# Designing a minibinder against a Micrococcales ASCH domain protein

The target is an ASCH domain-containing protein from Micrococcales, and the sequence used may be just one domain of it. The binder is a helical miniprotein of 94 residues.

Target sequence: MRVITIRQPWAWAIIYSGKDVENRSRNIAGDYRGPVAIHAGLVGASPTDSAWLNAPLTDGPMRHADRLSVRGQIIGVVDLVGTHHWSDCLDGAFGCSPWALSDCWHIALANPRPIDPIPYKGALGLTTIADPVVLGRLRATL

Starting binder: MSLKELAEKAKKALEELQNAPPEEIKKALDKFNDVSFALQREARKEMPELVEPFLEAATFLVAAVGEDGEIDPKLLKAAQEDAEKVIDEVLKRA

The predicted pose of the binder on its target:
Amino acid sequence: MRVITIRQPWAWAIIYSGKDVENRSRNIAGDYRGPVAIHAGLVGASPTDSAWLNAPLTDGPMRHADRLSVRGQIIGVVDLVGTHHWSDCLDGAFGCSPWALSDCWHIALANPRPIDPIPYKGALGLTTIADPVVLGRLRATL
Amino acid sequence: MSLKELAEKAKKALEELQNAPPEEIKKALDKFNDVSFALQREARKEMPELVEPFLEAATFLVAAVGEDGEIDPKLLKAAQEDAEKVIDEVLKRA
């Protein structure tokens, strides 16, 4: 199983809000196609995010906003189905997706599956999960 | 419709969202999202560097309202401020 670290809110959006493209300056996926665990990064997007990043966690039922406070954890799994550079995007004013940005690689994602969060130490790029406990938890929830 | 006109519509829709009563927040968000869609399409042509900040703010707005309409008031306020900053930057440059 491969894993990618993504900062919030983009990790949440991939699993819960229909974000079907990840934007990267390099083709970090190469020829890989298949399942990818989505790891929410430790750091938020900007200083303006600090208000919600510092909100206390509640003991009650988890809300969508509480899912954005989830950091340093795997939150779901997707299928990586393709890659292309923005310059090869032929799909009109939005390119391949409303989530796609200019002047970057588009990593196409499908079949988002939320999981109960699993603590994980992230890394740069698309890496392989080696920890058998993490792999066991992922297989049990899929 | 011009990028400036779309940014003006987006600002008005954002103000309506800010002032919406709880039972109307989801409807106001849906209206803002429709304008946001059109604004992003035009911004890709003229100000592509502003698309990502706007998508980020719009994503925080969706998260703050949630599927069931249960509001996170701190996140909603922060997301509205971020969206307003990007809209104002479009208006400044347009």
């Amino acid at each position: 199983m491969r894993v990618i670290t993504i900062r919030q809110p983009w990790a949440w959006a991939i699993i819960y809000s229909g974000k079907d493209v990840e934007n990267r300056s390099r083709n970090i996926a190469g020829d890989y196609r298949g399942p990818v665990a989505i790891h929410a990064g430790l750091v938020g997007a900007s200083p303006t995010d600090s208000a919600w990043l510092n909100a206390p966690l509640t003991d009650g039922p988890m809300r969508h906003a509480d899912r954005l406070s989830v950091r340093g954890q795997i939150i779901g799994v997707v299928d990586l189905v393709g890659t292309h550079h923005w310059s090869d995007c032929l799909d009109g004013a939005f390119g391949c997706s409303p989530w796609a940005l200019s002047d970057c690689w588009h990593i196409a994602l499908a079949n988002p599956r939320p999981i109960d969060p699993i603590p994980y130490k992230g890394a740069l790029g698309l890496t392989t999960i080696a920890d058998p406990v993490v792999l066991g938890r992922l297989r049990a929830t899929l | 419709m011009s990028l400036k006109e779309l940014a003006e519509k987006a600002k008005k829709a954002l103000e309506e969202l800010q002032n919406a009563p709880p039972e109307e927040i989801k409807k106001a968000l849906d209206k803002f999202n429709d304008v946001s869609f059109a604004l992003q399409r035009e911004a890709r042509k003229e100000m592509p560097e502003l698309v990502e900040p706007f998508l980020e703010a719009a994503t925080f707005l969706v998260a703050a309202v949630g599927e069931d309409g249960e509001i996170d008031p701190k996140l909603l306020k922060a997301a509205q401020e971020d969206a307003e900053k990007v809209i104002d930057e479009v208006l400044k440059r347009a």

The site on the target includes the helical residues P9, W10, W12, W52, H64, A65 and L68, along with R63 and a loop stretch from A93 to S102. Every structure and outcome here is a computer prediction, with no laboratory measurement behind it. Each step makes replacements in the working design, the best binder so far, and is compared with it.

## F60H/I71E

Binder F60, on helix 3, lies against target P9, D49, W52 and L68, while loop residue I71 only grazes target R63. The variant ranks far worse and has no reliable placement on the target. Histidine may be too polar for this mostly hydrophobic patch, though the two replacements are not separated.

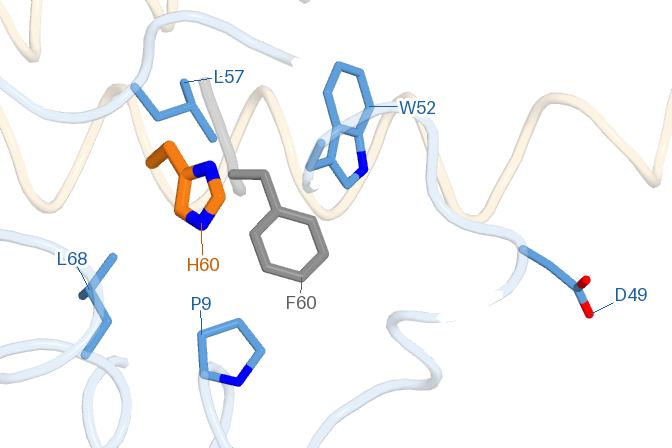
F60H beside target P9, D49, W52 and L68, with the old side chain in gray, the new one in orange and target residues in blue. These views use one predicted model apiece and draw its polar contacts as dashes; the text follows the consensus of the predictions, so the two can differ.

## F37V/T59V

On helix 2, binder F37 rests on target F94, and T59 of helix 3 meets target P9 and W12. Predicted affinity is much lower, and no dependable complex emerges. Valine at 37 gives up an aromatic pairing, and at 59 it swaps a hydroxyl for a methyl group. Either could be responsible.

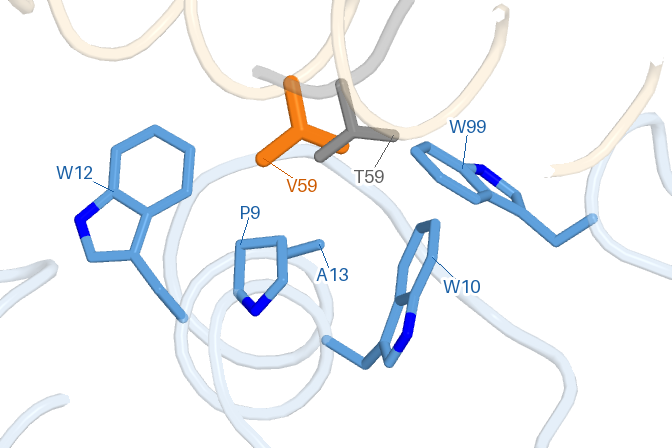
T59V with target P9, W10, W12, A13 and W99.

## L55W/A63Y

Both positions are on helix 3, where L55 touches target W10 and W99 and A63 touches target W12 and L68. The modelled interface deteriorates sharply, leaving the binding mode uncertain. Large rings probably do not fit where smaller side chains already reach the target's tryptophans.

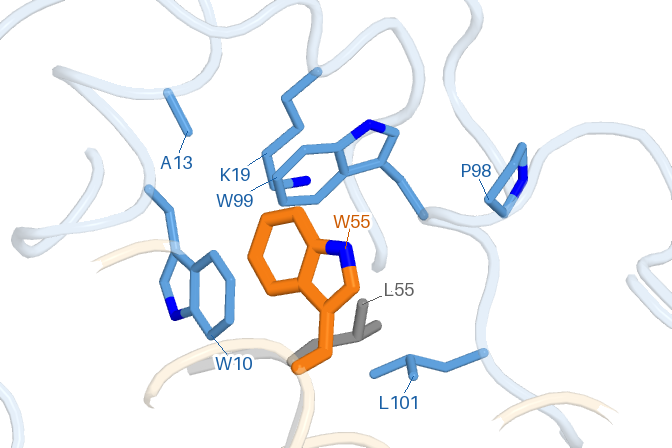
L55W near target W10, W99 and L101, with the variant laid onto the earlier design's pose.

## R44K/E70Q/A79G

Binder R44, on helix 2, leans on target F94 and hydrogen bonds to the backbone of target P98 and A100. Loop residue E70 touches target R63, and A79 on helix 4 has no lasting contact. This variant ranks better and becomes the working design.

K44 still meets target F94 and now bonds to the backbone of F94, S97 and A100, while Q70 and G79 make no steady contact. Binder Q40 picks up target F94 and P98, and binder E52 reaches target W10. Binder F60 loses target D49, and binder D82 loses its bond to target T48. Lysine's compact ammonium group may suit the loop's carbonyls, but the gain belongs to the three replacements together.

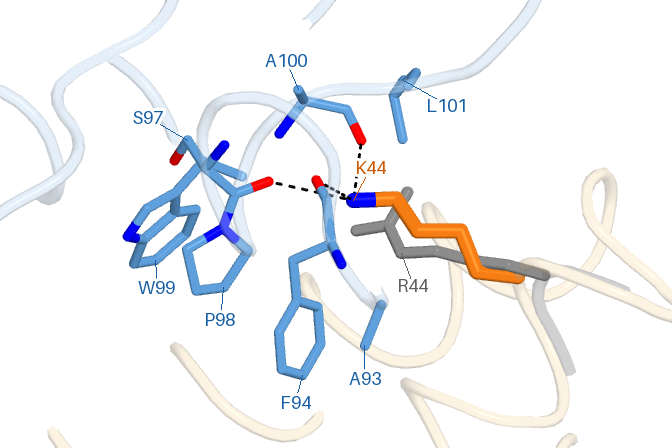
R44K with target F94, S97, P98 and A100.

## D72P/A78E

Binder D72 sits in a loop against target A65, and A78 on helix 4 touches target P47. The result is a far lower predicted affinity, without a trustworthy pose. Proline could distort the loop, or glutamate could be too large and charged beside the target's proline.

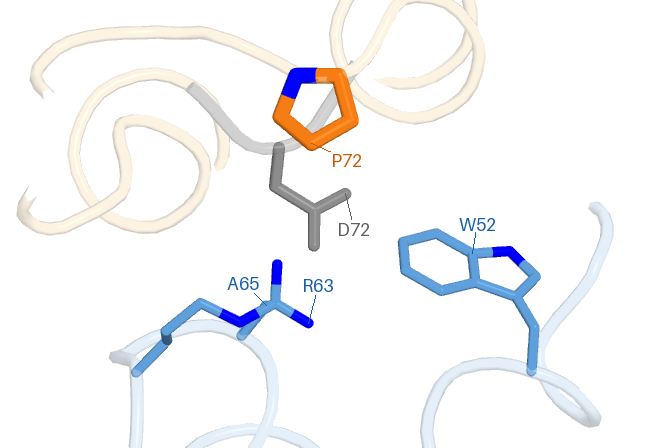
D72P near target W52, R63 and A65, with the variant laid onto the earlier design's pose.

## A43S/E52R/L75M

Binder A43 on helix 2 has no regular partner. E52 on helix 3 lies along target W10 and L101, and L75 on helix 4 contacts target W52, A65 and L68. The combination ranks much worse and cannot be placed with confidence. The charge reversal at 52 and the loss of leucine's branched shape at 75 are both plausible causes.

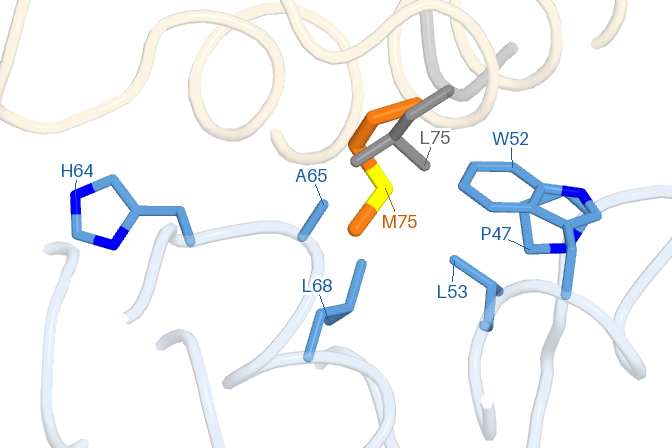
L75M among target W52, A65 and L68, with the variant laid onto the earlier design's pose.

## V62R/I71E

Binder V62, on helix 3, brushes target W12 and S17, and I71 now has no steady partner. The modelled interface improves, and both replacements are carried forward.

R62 adds a faint contact with target W99, while E71 has no steady contact in this model. Binder E56 gains a hydrogen bond to the backbone of target S46, and binder F60 regains target D49. These small changes do not clearly explain the gain. Since I71E is acceptable here, F60H becomes the likelier culprit in the first step.

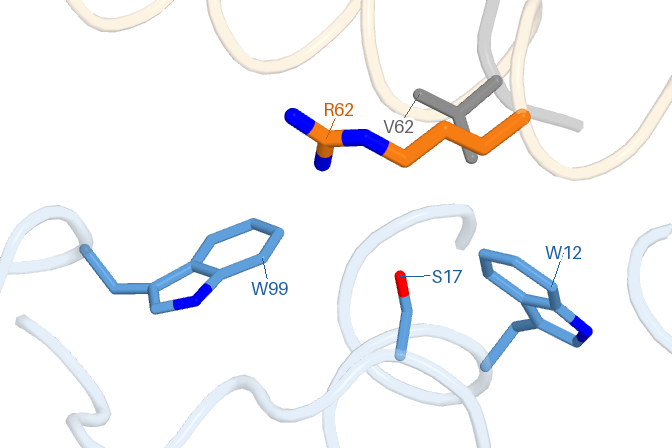
V62R with target W12, S17 and W99.

## Q40I/E67D

Binder Q40, on helix 2, is only lightly in touch with target F94 and P98, and loop residue E67 rests against target H64. Predicted affinity is higher, so this becomes the working design.

D67 hydrogen bonds to target H64, and I40 just reaches target P98. Binder R41 loses target A93, and the contacts that binder E56 and F60 gained in the previous step disappear. The shorter acid may hold its carboxylate better against the histidine, although I40 could also contribute.

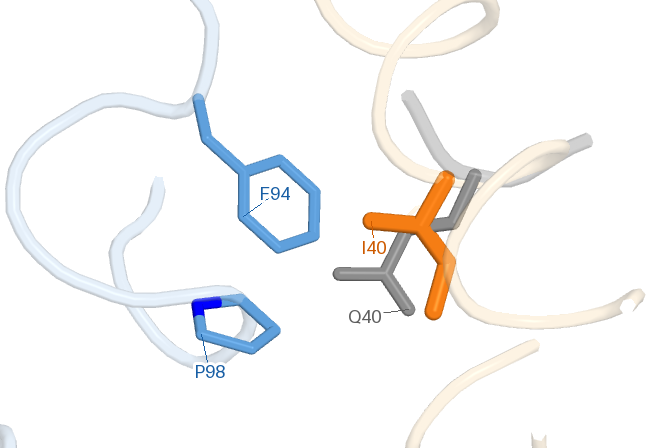
Q40I with target F94 and P98.

## E71Y/D72Q

In the working design, binder E71 now hydrogen bonds through its backbone to target R63 and also bonds to the backbone of target H64. Binder D72 touches target R63 and A65 and forms a salt bridge with the arginine. With both replaced, the design ranks far worse.

Y71 skims target M62, Q72 meets target L57 and binder Q70 meets target P61. Binder A63 and D67 both lose target H64, and binder L75 loses target A65. Removing both acids appears to undo the loop's polar attachment.

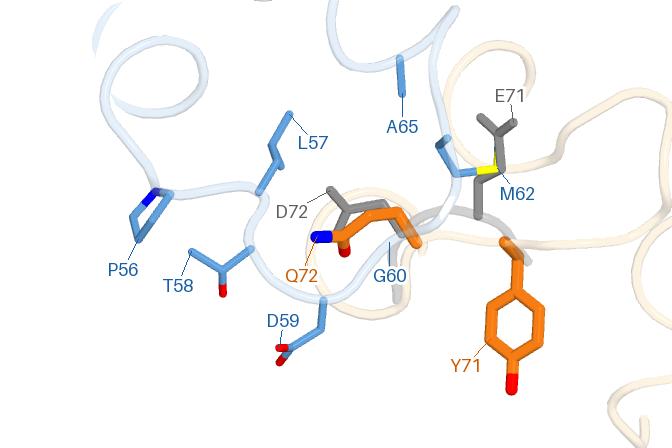
D72Q and E71Y with target L57, M62 and A65.

## F37K/E56D/R62I

Binder F37 covers target F94 and P98, E56 on helix 3 lies against target P9 and W10, and R62 skims target W12 and S17. Predicted affinity falls a long way, and no convincing pose remains. Lysine lacks the flat face of phenylalanine, and aspartate offers less carbon chain to the target's rings, so several losses may add up.

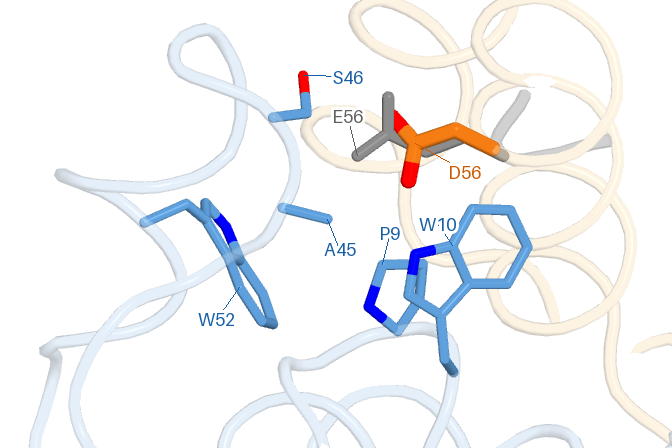
E56D with target P9, W10, A45 and S46.

## L55V/D67S

Binder L55 contacts target W10 and W99, and D67 bonds to target H64. The modelled interface deteriorates markedly, and the binder shifts position. V55 still reaches both tryptophans, but S67 only grazes target H64, which binder A63 loses as well. The shorter valine may force a different seating just as the loop's hold loosens.

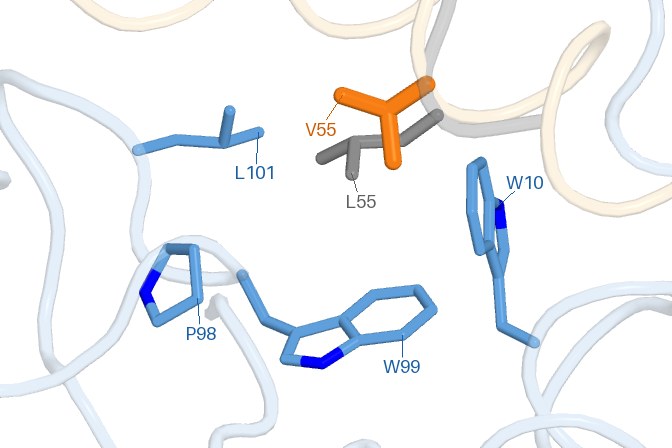
L55V with target W10, P98, W99 and L101.

## K44D/A63L

Binder K44 bonds to the backbone of target F94, S97 and A100, while A63 fits against target W12 and H64. This pair ranks far worse, with no credible complex. Aspartate cannot donate hydrogen bonds to carbonyls and would be expected to repel them. Leucine may also crowd position 63.

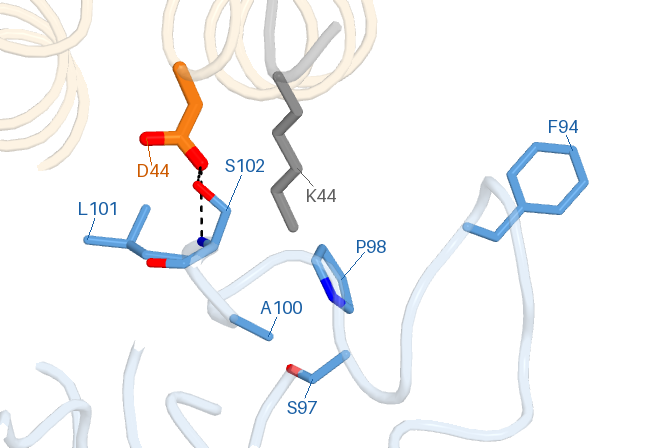
K44D with target F94, S97, P98 and A100.

## R41Q/E71I

Binder R41, on helix 2, flanks target F94, and E71 bonds to target R63 and H64. Predicted affinity is far lower. Q41 keeps the F94 contact, but I71 has no steady partner. Binder A63 and D67 lose target H64, and binder L75 loses target A65. The losses cluster around the binder's loop, which suggests that E71 helps to organize it.

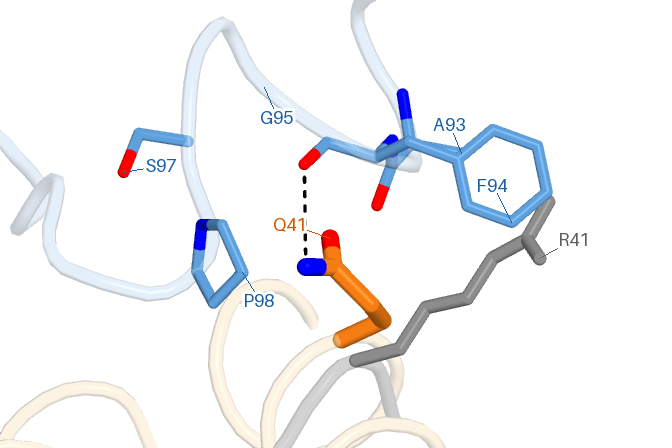
R41Q with target A93, F94 and P98.

## D67S/E71R

Binder D67 and E71 both bond to target H64, and E71 also bonds to target R63. The variant ranks worse. S67 makes no lasting contact, and R71 only brushes target R63. Binder D72 loses its salt bridge and binder A63 loses target H64, though binder F60 gains target T48. A more positive loop is probably a poor match for the target's arginine and histidine.

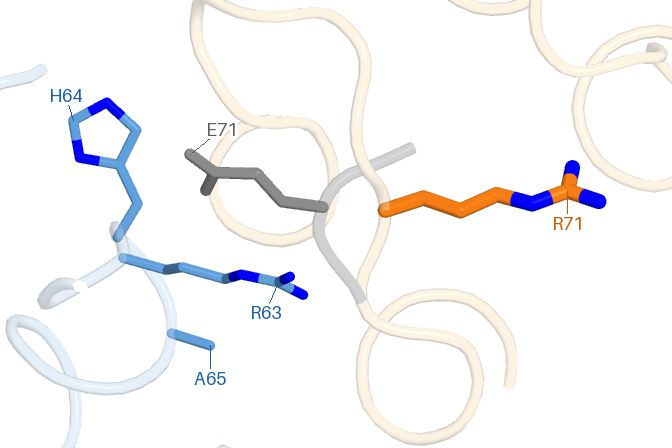
E71R with target R63, H64 and A65.

## I40Q/E52Q/A63V

Binder I40 grazes target P98, E52 lies along target W10 and L101, and A63 meets target W12 and H64. The modelled interface deteriorates greatly.

Q40 lightly touches target F94 and P98, Q52 keeps the same partners, and V63 adds target A65 and L68. Binder L75 loses target A65, while binder F60 gains target T48. Valine may wedge the surfaces apart, which would agree with the tyrosine and leucine variants at 63, but none of them tests that position alone.

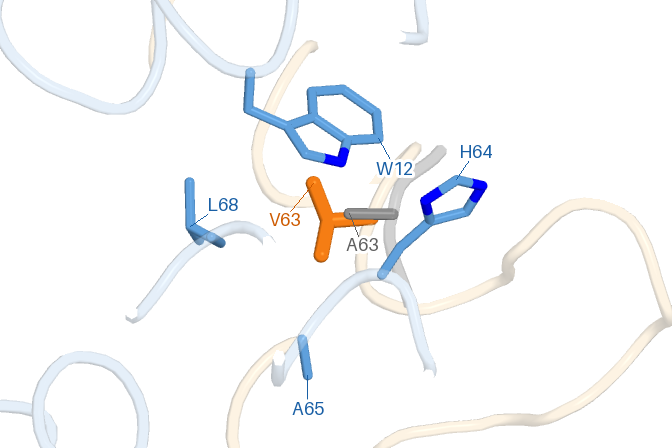
A63V with target W12, H64, A65 and L68.

## F60I/D72L

Binder F60 touches target P9, W52 and L68, and D72 touches target A65 and pairs with target R63. Predicted affinity is about the same, and the working design is kept.

I60 retains only target P9, and L72 moves to target H64. Binder A63 loses target H64 and binder L75 loses target A65, but binder D68 takes over the salt bridge to target R63. That substitute may offset the losses. Position 60 apparently can do without a ring when the side chain stays hydrophobic.

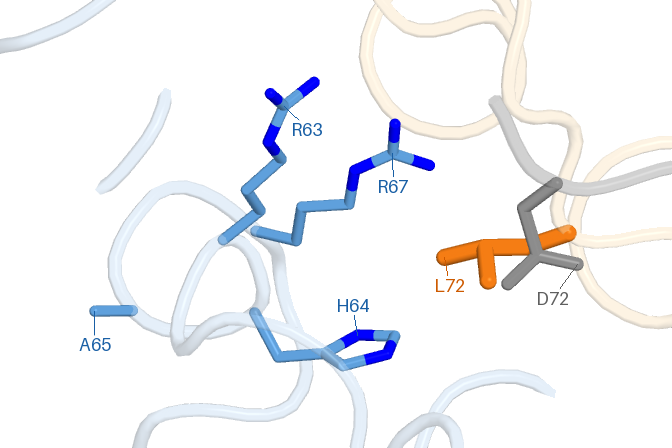
D72L with target R63, H64 and A65.

## E52L/E56S

These helix 3 glutamates both contact target W10, with E52 also meeting target L101 and E56 meeting target P9. The design ranks much worse, and its pose changes. L52 and S56 keep only target W10. Binder R41 loses target F94, and binder A63 and D67 lose target H64, with A63 gaining target L68. The two glutamates may help set the position of the whole helix.

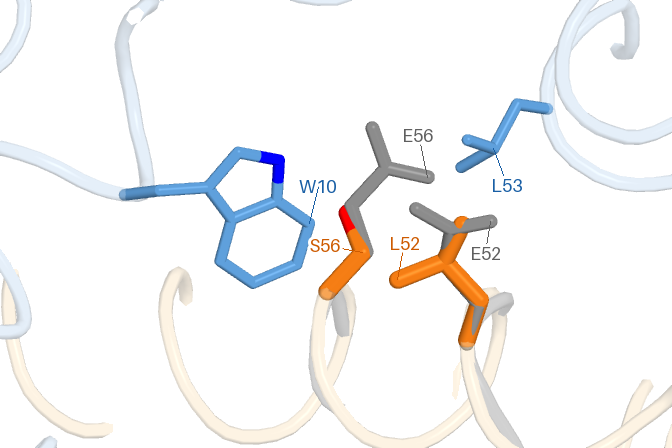
E56S and E52L with target W10 and L53, with the old binder laid onto the new pose.

## F37D/E52R

Binder F37 lies on target F94 and P98, and E52 on target W10 and L101. A steep drop in predicted affinity follows.

D37 has no steady contact, and R52 keeps only target W10. Binder K45 meets target F94 as binder R41 loses it, and binder A63 and D67 lose target H64. Binder F60 and E56 approach target D49, which puts two acids close together. As with valine and lysine at 37, losing the aromatic ring is a likely part of the cost.

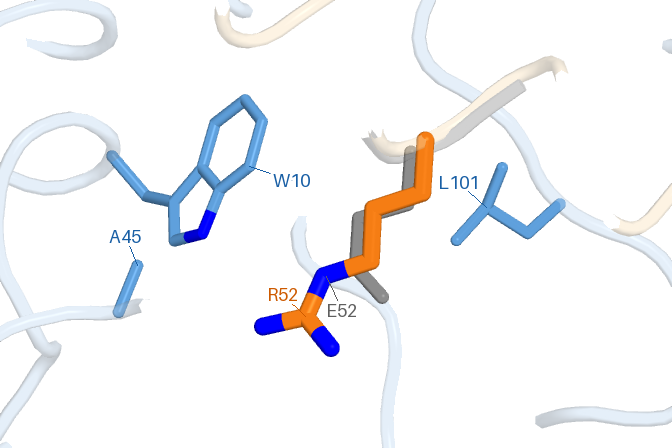
E52R with target W10, A45 and L101.

## K44R/E56L

Binder K44 bonds to the backbone of target F94, S97 and A100, and E56 touches target P9 and W10. Predicted affinity is lower. R44 bonds to target P98 in place of S97, L56 adds target P47, and binder A63 trades target H64 for L68. The result fits a preference for lysine at 44, but the lost acid at 56 could equally account for it.

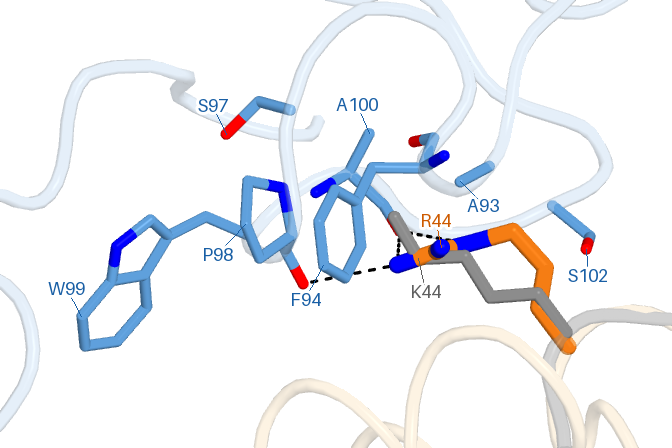
K44R with target F94, S97, P98 and A100.

## The final design

The best design overall carries Q40I/R44K/V62R/E67D/E70Q/I71E/A79G. It ranks far better than the starting binder, and its interface is predicted with confidence.

Final binder: MSLKELAEKAKKALEELQNAPPEEIKKALDKFNDVSFALIREAKKEMPELVEPFLEAATFLRAAVGDDGQEDPKLLKAGQEDAEKVIDEVLKRA

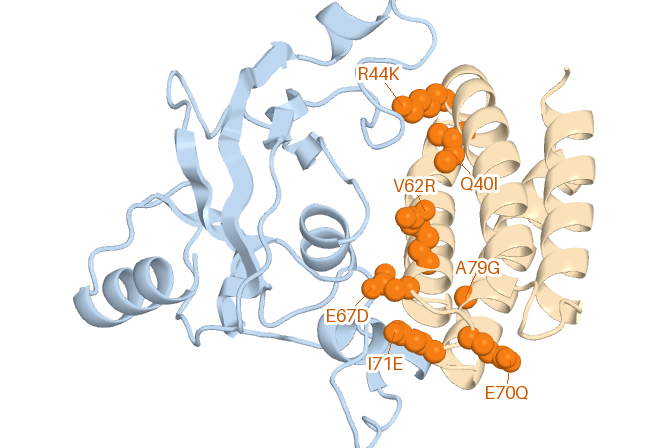
The final complex, with the target in pale blue, the binder in pale orange and the side chains that differ from the start as orange spheres.

## What this target wants from a binder

Because replacements always came in groups, preferences at single positions are inferences. On binder helix 2, the predictions favor an aromatic ring at 37 over target F94 and P98, with R41 alongside. Position 44 needs a positively charged donor, preferably lysine, for the backbone of target F94, S97 and A100.

Along helix 3, they favor L55 between target W10 and W99, glutamates at 52 and 56 beside target W10, and T59 against target P9 and W12. Position 60 suits a hydrophobic side chain, and position 63 one as small as alanine. Binder V51 covers target L101, while L75 and A78 on helix 4 meet target W52.

Facing target R63 and H64, the models prefer an acidic binder loop, with D67, E71 and a salt bridge partner for the arginine at 72 or nearby. They disfavor losing the ring at 37, placing an acid at 44, resizing 55, enlarging 63 and removing the acids at 52, 56, 67 or 71.